A tryptophan in a short helix of the target, a bacterial SCP domain-containing protein, marked the site addressed by an 87-residue minibinder. All structures and outcomes below were computed, and none was confirmed by experiment.

Target sequence: MRLKRLGIVAASAAVLWSAIGSAAPLTVNKEVILAEHNKYRAEVGVPPLTWSNKLAEGAQRWADTIAALDQMKHSQTSGVGENLAFWSGSNPTLTTMIGMWEKEKELFTPGTFPNVSRDGKWLSVSHYTQMVWRKTTQVGCGVGHGKSDFLVCWYSPQGNFIGDAPY

Starting binder: MKMEAQKEDPKRPVLKVEVEYIDGSYPLFPDFNIKVEDKKKRKKLYKLVKKIAKKYNKKMKKAKTKEEKEDLAQEAMEEIVEARKEV

The predicted pose of the binder on its target:
């Protein structure tokens, strides 16, 4: 699957003499990230996540790494859950990128992992199941910038255990 | 698409399995986990999952469509679920 690039043009209205409007680079905003996660957690009756600076620091380092590589690649970090997102267009937002994970809810059906999707495919819902994983208590995310933007979120305790229900 | 069992972490009773596309293409799937308290069983399961992953990675190289690769990943998951029961 290929995400289309929307283009990015940098500008400052206060300082630059000729630039015409553009969006600021995507940055981490923990309040937005928490709100997006905790909205869906509340809908299913699981406790809200709290932010972890330690998870965010690790996720940021990984986001920078995969942005430099221009590759979607898991970090192989022991003890954390990991959601990745990629955006190659202009004007990426945290809401848009996390929204790709949230949309998986449409296929989710309660059960025990991996039997948690109406289409019978765990791949279709596995970002969403990590987002709402009841036993997960903390999240931390980073954004890496390269040819594309990469969002990395780390979760602790990790979710998506075979044989357990997300909630 | 490539599936790989993470090398055992002796401090954790968890076997982590990664799924990623070898060519850097999408989709973006999180890792999944298997809790195995017993160290001997965890080592045995790791070897089984490595064999399953190697088998399906070979099949995925021959697959021509995204749908075929995703079906193979689902089949691999089903074999991993069965392997978990055997340990």
């Amino acid at each position: 699957m290929r995400l289309k690039r929307l283009g990015i043009v940098a500008a400052s209205a206060a300082v630059l003499w000729s630039a015409i409007g553009s969006a600021a680079p995507l940055t981490v905003n923990k309040e937005v990230i928490l709100a997006e996660h905790n909205k869906y957690r509340a809908e299913v009756g699981v406790p809200p996540l709290t932010w972890s600076n330690k998870l965010a620091e690790g996720a940021q380092r990984w986001a920078d790494t995969i942005a430099a590589l221009d590759q979607m690649k898991h970090s192989q970090t022991s003890g954390v859950g990991e959601n990745l997102a990629f955006w190659s267009g202009s004007n990426p937002t945290l809401t848009t990128m996390i929204g790709m994970w949230e949309k998986e809810k449409e296929l989710f059906t309660p059960g025990t992992f991996p039997n948690v999707s109406r289409d019978g495919k765990w791949l279709s819902v596995s970002h969403y199941t990590q987002m709402v994983w009841r036993k997960t208590t903390q999240v931390g995310c980073g954004v890496g910038h390269g040819k594309s933007d990469f969002l990395v979120c780390w979760y602790s305790p990790q979710g998506n255990f075979i044989g357990d229900a997300p909630y | 698409m490539k599936m790989e069992a993470q090398k055992e972490d002796p401090k954790r009773p968890v076997l982590k399995v990664e799924v990623e596309y070898i060519d850097g293409s999408y989709p973006l799937f999180p890792d999944f986990n298997i809790k195995v308290e017993d160290k001997k069983k965890r080592k045995k399961l790791y070897k089984l999952v490595k064999k399953i992953a190697k088998k399906y990675n070979k099949k995925m190289k021959k697959a021509k469509t995204k749908e075929e690769k995703e079906d193979l990943a689902q089949e691999a998951m089903e074999e991993i679920v069965e392997a978990r029961k055997e340990v």

The binder initially laid its third strand along target residues Asn160 to Ile162, while its second helix rested against the target's Trp122 and Leu123. Each mutant was compared with the parent sequence, the best design up to that point.

Glutamate in place of Lys16, with threonine in place of Val81, was predicted to be severely damaging. Lys16 had hydrogen-bonded to the target backbone at Thr77 and Val80, a role glutamate cannot fill as a donor, and Val81 had offered a nonpolar surface to target Pro114 and Ile162. The mutant could not be placed reliably, and either edit may have been responsible.

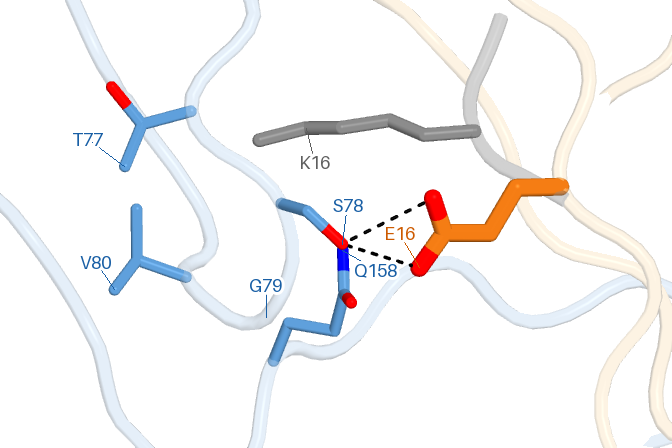
Glutamate in place of Lys16 near target Thr77 and Val80, with the old side chain gray, the new one orange and target residues blue. In every panel, a dashed line is a polar contact in that particular model; only those that persist from model to model count as bonds in the text.

Arginine in place of Lys16, with tyrosine in place of Asp31, came out ahead in the prediction. Arg16 kept the backbone bond to target Val80. Whereas Asp31 had met only target His74, the larger tyrosine also reached Gly81, Glu82 and Asn160 and hydrogen-bonded to Gln130. Removing an acid near Glu82 may have helped, although the edits were not separated. Both entered the parent sequence.

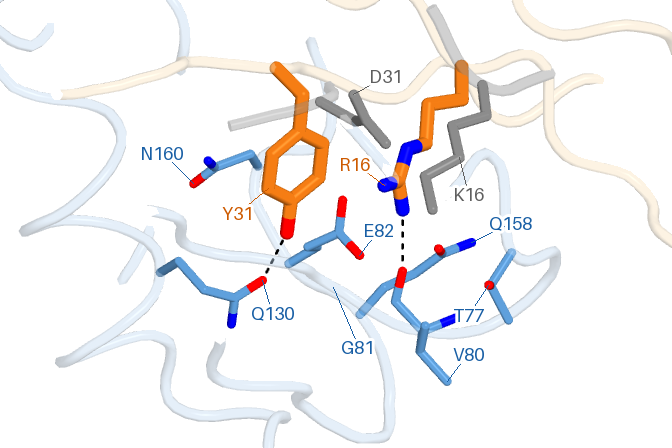
Tyrosine in place of Asp31 and arginine in place of Lys16, with target Val80, Glu82, Gln130 and Asn160.

With glutamine in place of Asn33, computed binding went down. The longer amide kept the bonds to target Gly159, Asn160 and Ile162 and added one to Gln158. However, binder Pro27 and Leu28 lost contacts with target Ala85, Phe86 and Met100, suggesting a cost farther along the interface.

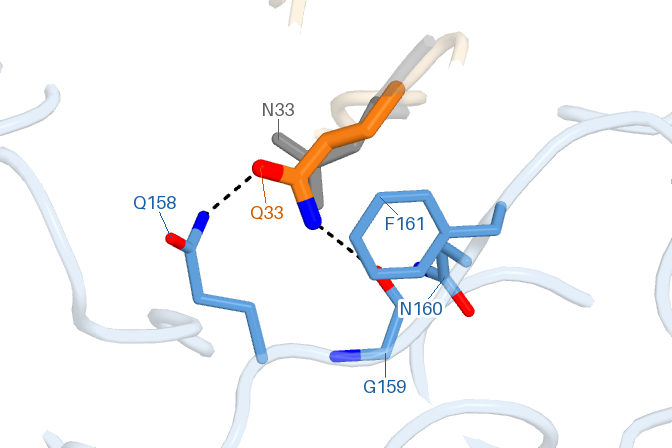
Glutamine in place of Asn33 beside target Gln158 to Phe161.

Proline in place of Glu18, with arginine in place of Pro30, underperformed badly in silico. Arg30 gained a salt bridge to target Glu104 and hydrogen bonds to Ser126 and His127, but Pro18 gave up a bond to target Gln76, and binder Tyr31 lost its backbone bond to Asn160. Proline may have distorted the second strand, or arginine may have crowded its site.

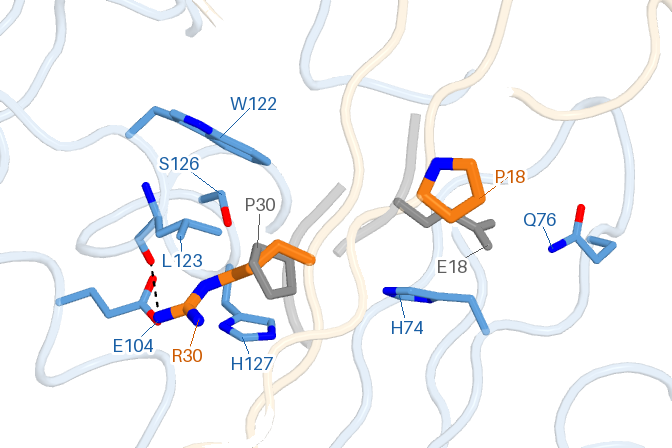
Arginine in place of Pro30 and proline in place of Glu18, with target His74, Gln76, Glu104 and His127.

The modelled interface deteriorated with tyrosine in place of Pro27 and aspartate in place of Glu67. Pro27 had paired its backbone with target Phe86 and leaned on Met100, whereas tyrosine only grazed Leu123. Position 67 had scarcely engaged the target, so the loop edit was the likelier, though unproven, cause.

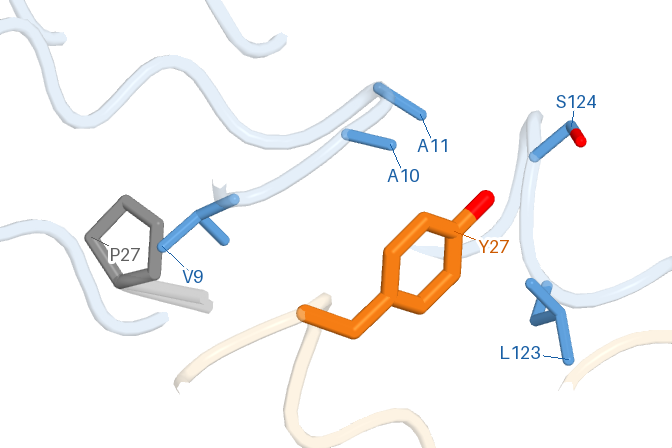
Tyrosine in place of Pro27 with target Leu123 and Ser124, the old binder overlaid on the new pose.

Asparagine in place of Glu4, with histidine in place of Phe32, fell far behind in the prediction. Glu4 had been peripheral, but Phe32 had nestled among target Phe113, Trp122 and Ile162. No dependable pose emerged, plausibly because a polar ring suited that hydrophobic cluster poorly.

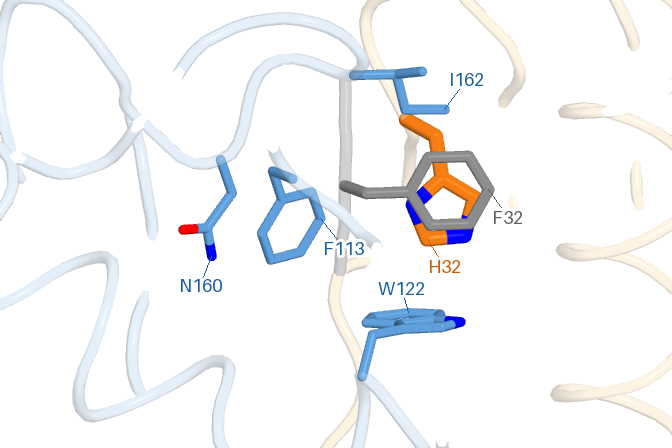
Histidine in place of Phe32 among target Phe113, Trp122 and Ile162.

Valine in place of Lys7 was predicted to be tolerated, with no gain to carry forward. Lysine had only brushed target Gln76, and valine made no lasting contact.

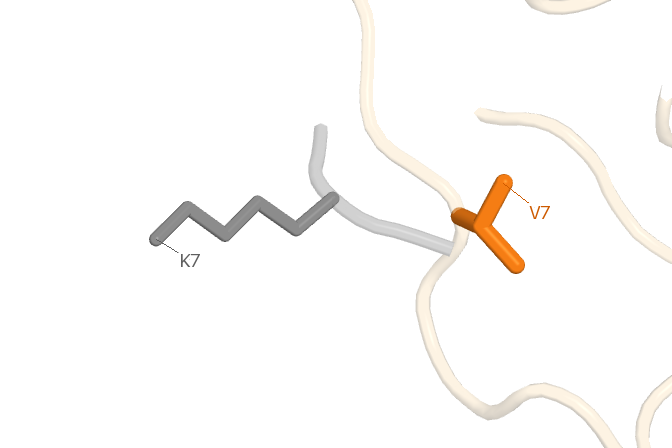
Valine in place of Lys7, with no target residue near enough to draw.

Methionine in place of Leu28 left computed binding about level, and the parent sequence stood. The flexible side chain kept target His127 but exchanged Ala85, Met100 and Trp101 for Glu104, and binder Pro27 lost its pairing with Phe86.

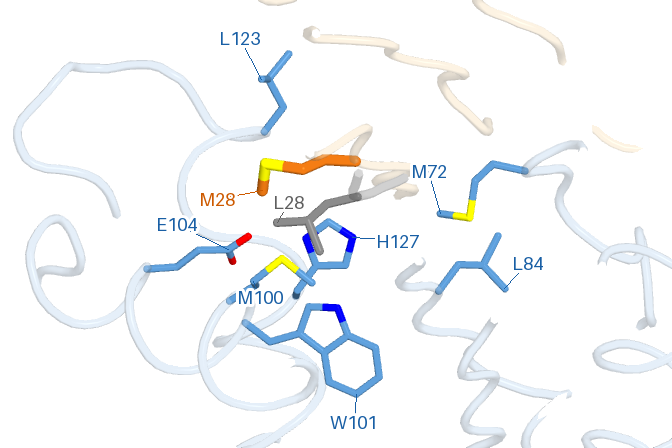
Methionine in place of Leu28 near target Met100, Trp101, Glu104 and His127.

Tryptophan in place of Asp9 performed much like the parent sequence in silico and was not kept. Aspartate's hydrogen bond to target Ser78 disappeared and the indole found no steady partner, implying that this bond was dispensable.

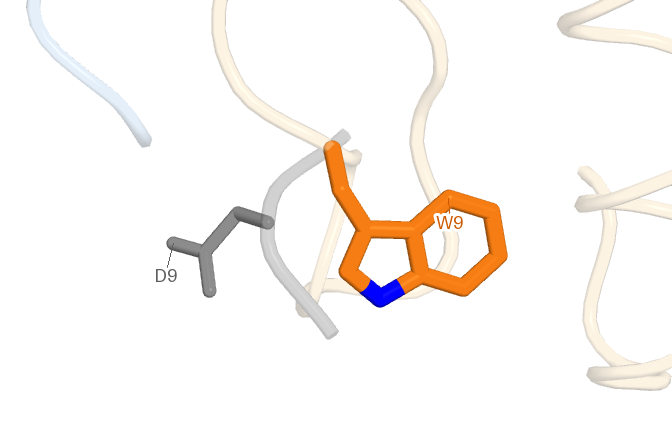
Tryptophan in place of Asp9, with the old binder overlaid on the new pose and no target residue within drawing range.

Computed binding dropped sharply with glutamine in place of Asp9 and histidine in place of Tyr31. Gln9 lost target Ser78, while His31 left His74, Glu82 and Asn160 and merely skimmed Thr77 and Val80 in a shifted pose. Since position 9 had accepted tryptophan, suspicion fell mainly on His31.

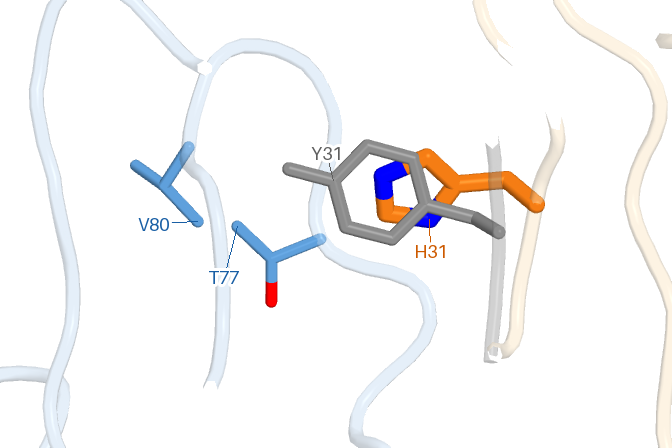
Histidine in place of Tyr31 with target Thr77 and Val80, the old binder overlaid on the new pose.

Phenylalanine in place of Leu28, with glutamate in place of Gln74, made little difference in the prediction, and neither was retained. The ring lay against target Leu123 and His127, while Glu74 lost the bond to the target's Trp122 backbone. New contacts from binder Met1 and Val19 to Leu123 may have compensated.

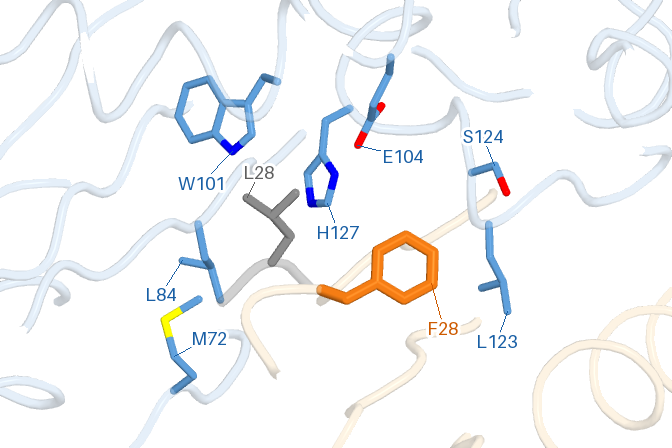
Phenylalanine in place of Leu28 near target Trp101, Leu123 and His127.

Glutamine in place of both Phe29 and Tyr31 was predicted to be advantageous. Gln29 stayed against target Met72 and His74 and added a bond to the Met72 backbone. Gln31 gave up target Gln130 but bonded to His74 and the Glu82 backbone, still holding Asn160. Amides can both donate and accept hydrogen bonds, which probably suited these exposed polar groups. The pair, never tested apart, joined the parent sequence.

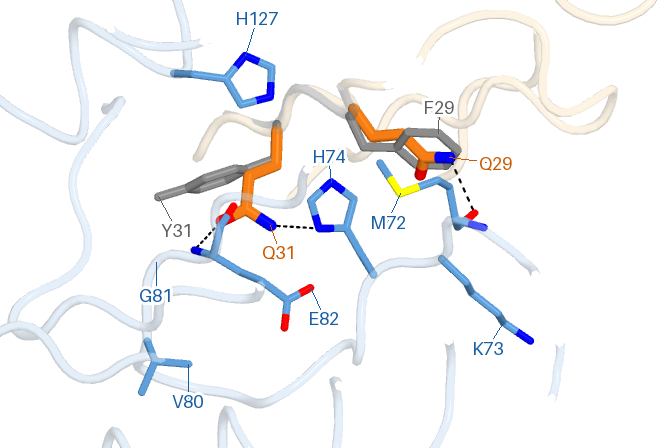
Glutamine in place of Tyr31 and Phe29, with target Met72, His74 and Glu82.

Arginine in place of Gln31 underperformed in silico. It formed a salt bridge with target Glu82 and bonded to the Ser75 backbone, but surrendered glutamine's bonds to His74 and the Glu82 backbone. Binder Gln6 and Asp9 also lost bonds to the target. Fit apparently mattered more here than opposite charge.

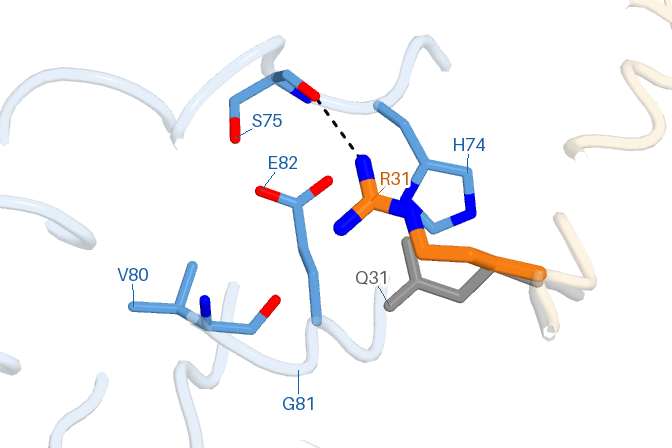
Arginine in place of Gln31 among target His74, Ser75 and Glu82.

Leucine in place of Ile34 came out behind in the prediction. Both residues touched target Ile162, but binder Val81 lost Pro114 and Arg84 lost Ile162. The β-branched isoleucine may have better supported the strand and neighbouring helix.

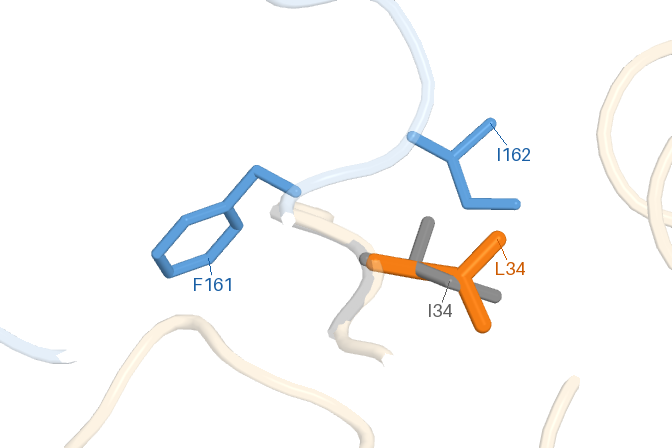
Leucine in place of Ile34 beside target Phe161 and Ile162.

The modelled interface improved with aspartate in place of Pro30, and the edit was kept. Aspartate remained against target Trp122 and Leu123 and hydrogen-bonded to Ser126. Its backbone also bonded to target His74, while that of binder Gln29 ceased to. A short side chain able to accept the serine's hydrogen bond seemed to suit this position.

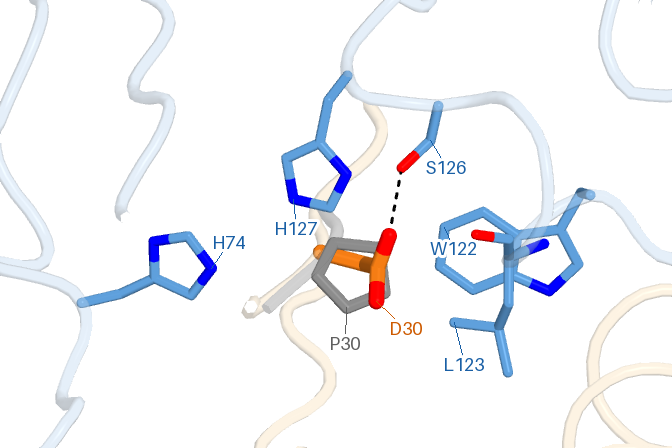
Aspartate in place of Pro30 among target His74, Trp122, Leu123 and Ser126.

The best design overall carried Arg16, Gln29, Asp30 and Gln31, and it far outperformed the starting binder in silico, with a confidently predicted interface.

Final binder: MKMEAQKEDPKRPVLRVEVEYIDGSYPLQDQFNIKVEDKKKRKKLYKLVKKIAKKYNKKMKKAKTKEEKEDLAQEAMEEIVEARKEV

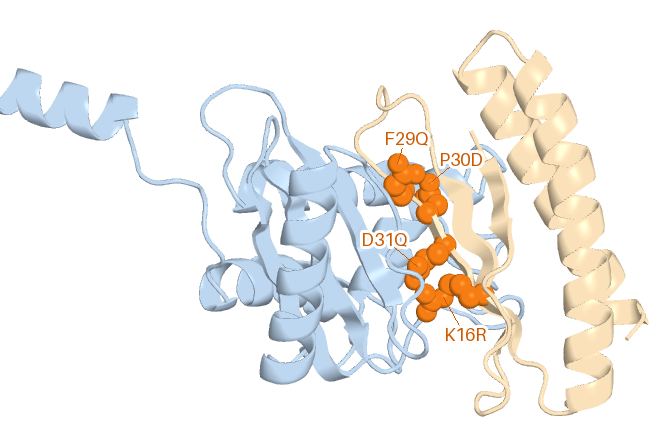
The final complex, with the target pale blue, the binder pale orange and side chains that differ from the start shown as orange spheres.

The predictions favored a binder strand paired with target Asn160 and Ile162, with asparagine at binder position 33 and isoleucine at 34. Nonpolar Phe32, Met77 and Val81 covered the target's hydrophobic patch of Phe113, Pro114, Trp122 and Ile162. Beside it, the preferred side chains were modest in size and polar: glutamines at 29 and 31 for target Met72, His74 and Glu82, and aspartate at 30 for Ser126. The favored designs also kept a basic residue at 16 near the target's Val80 backbone and proline at 27 against Phe86, whereas positions 7, 9 and 28 allowed some variation. The predictions argued against arginine at 31, glutamine at 33 and leucine at 34. Less certainly, because they were tested only in pairs, they discouraged histidine at 31 or 32, glutamate at 16, proline at 18, tyrosine at 27, arginine at 30 and threonine at 81.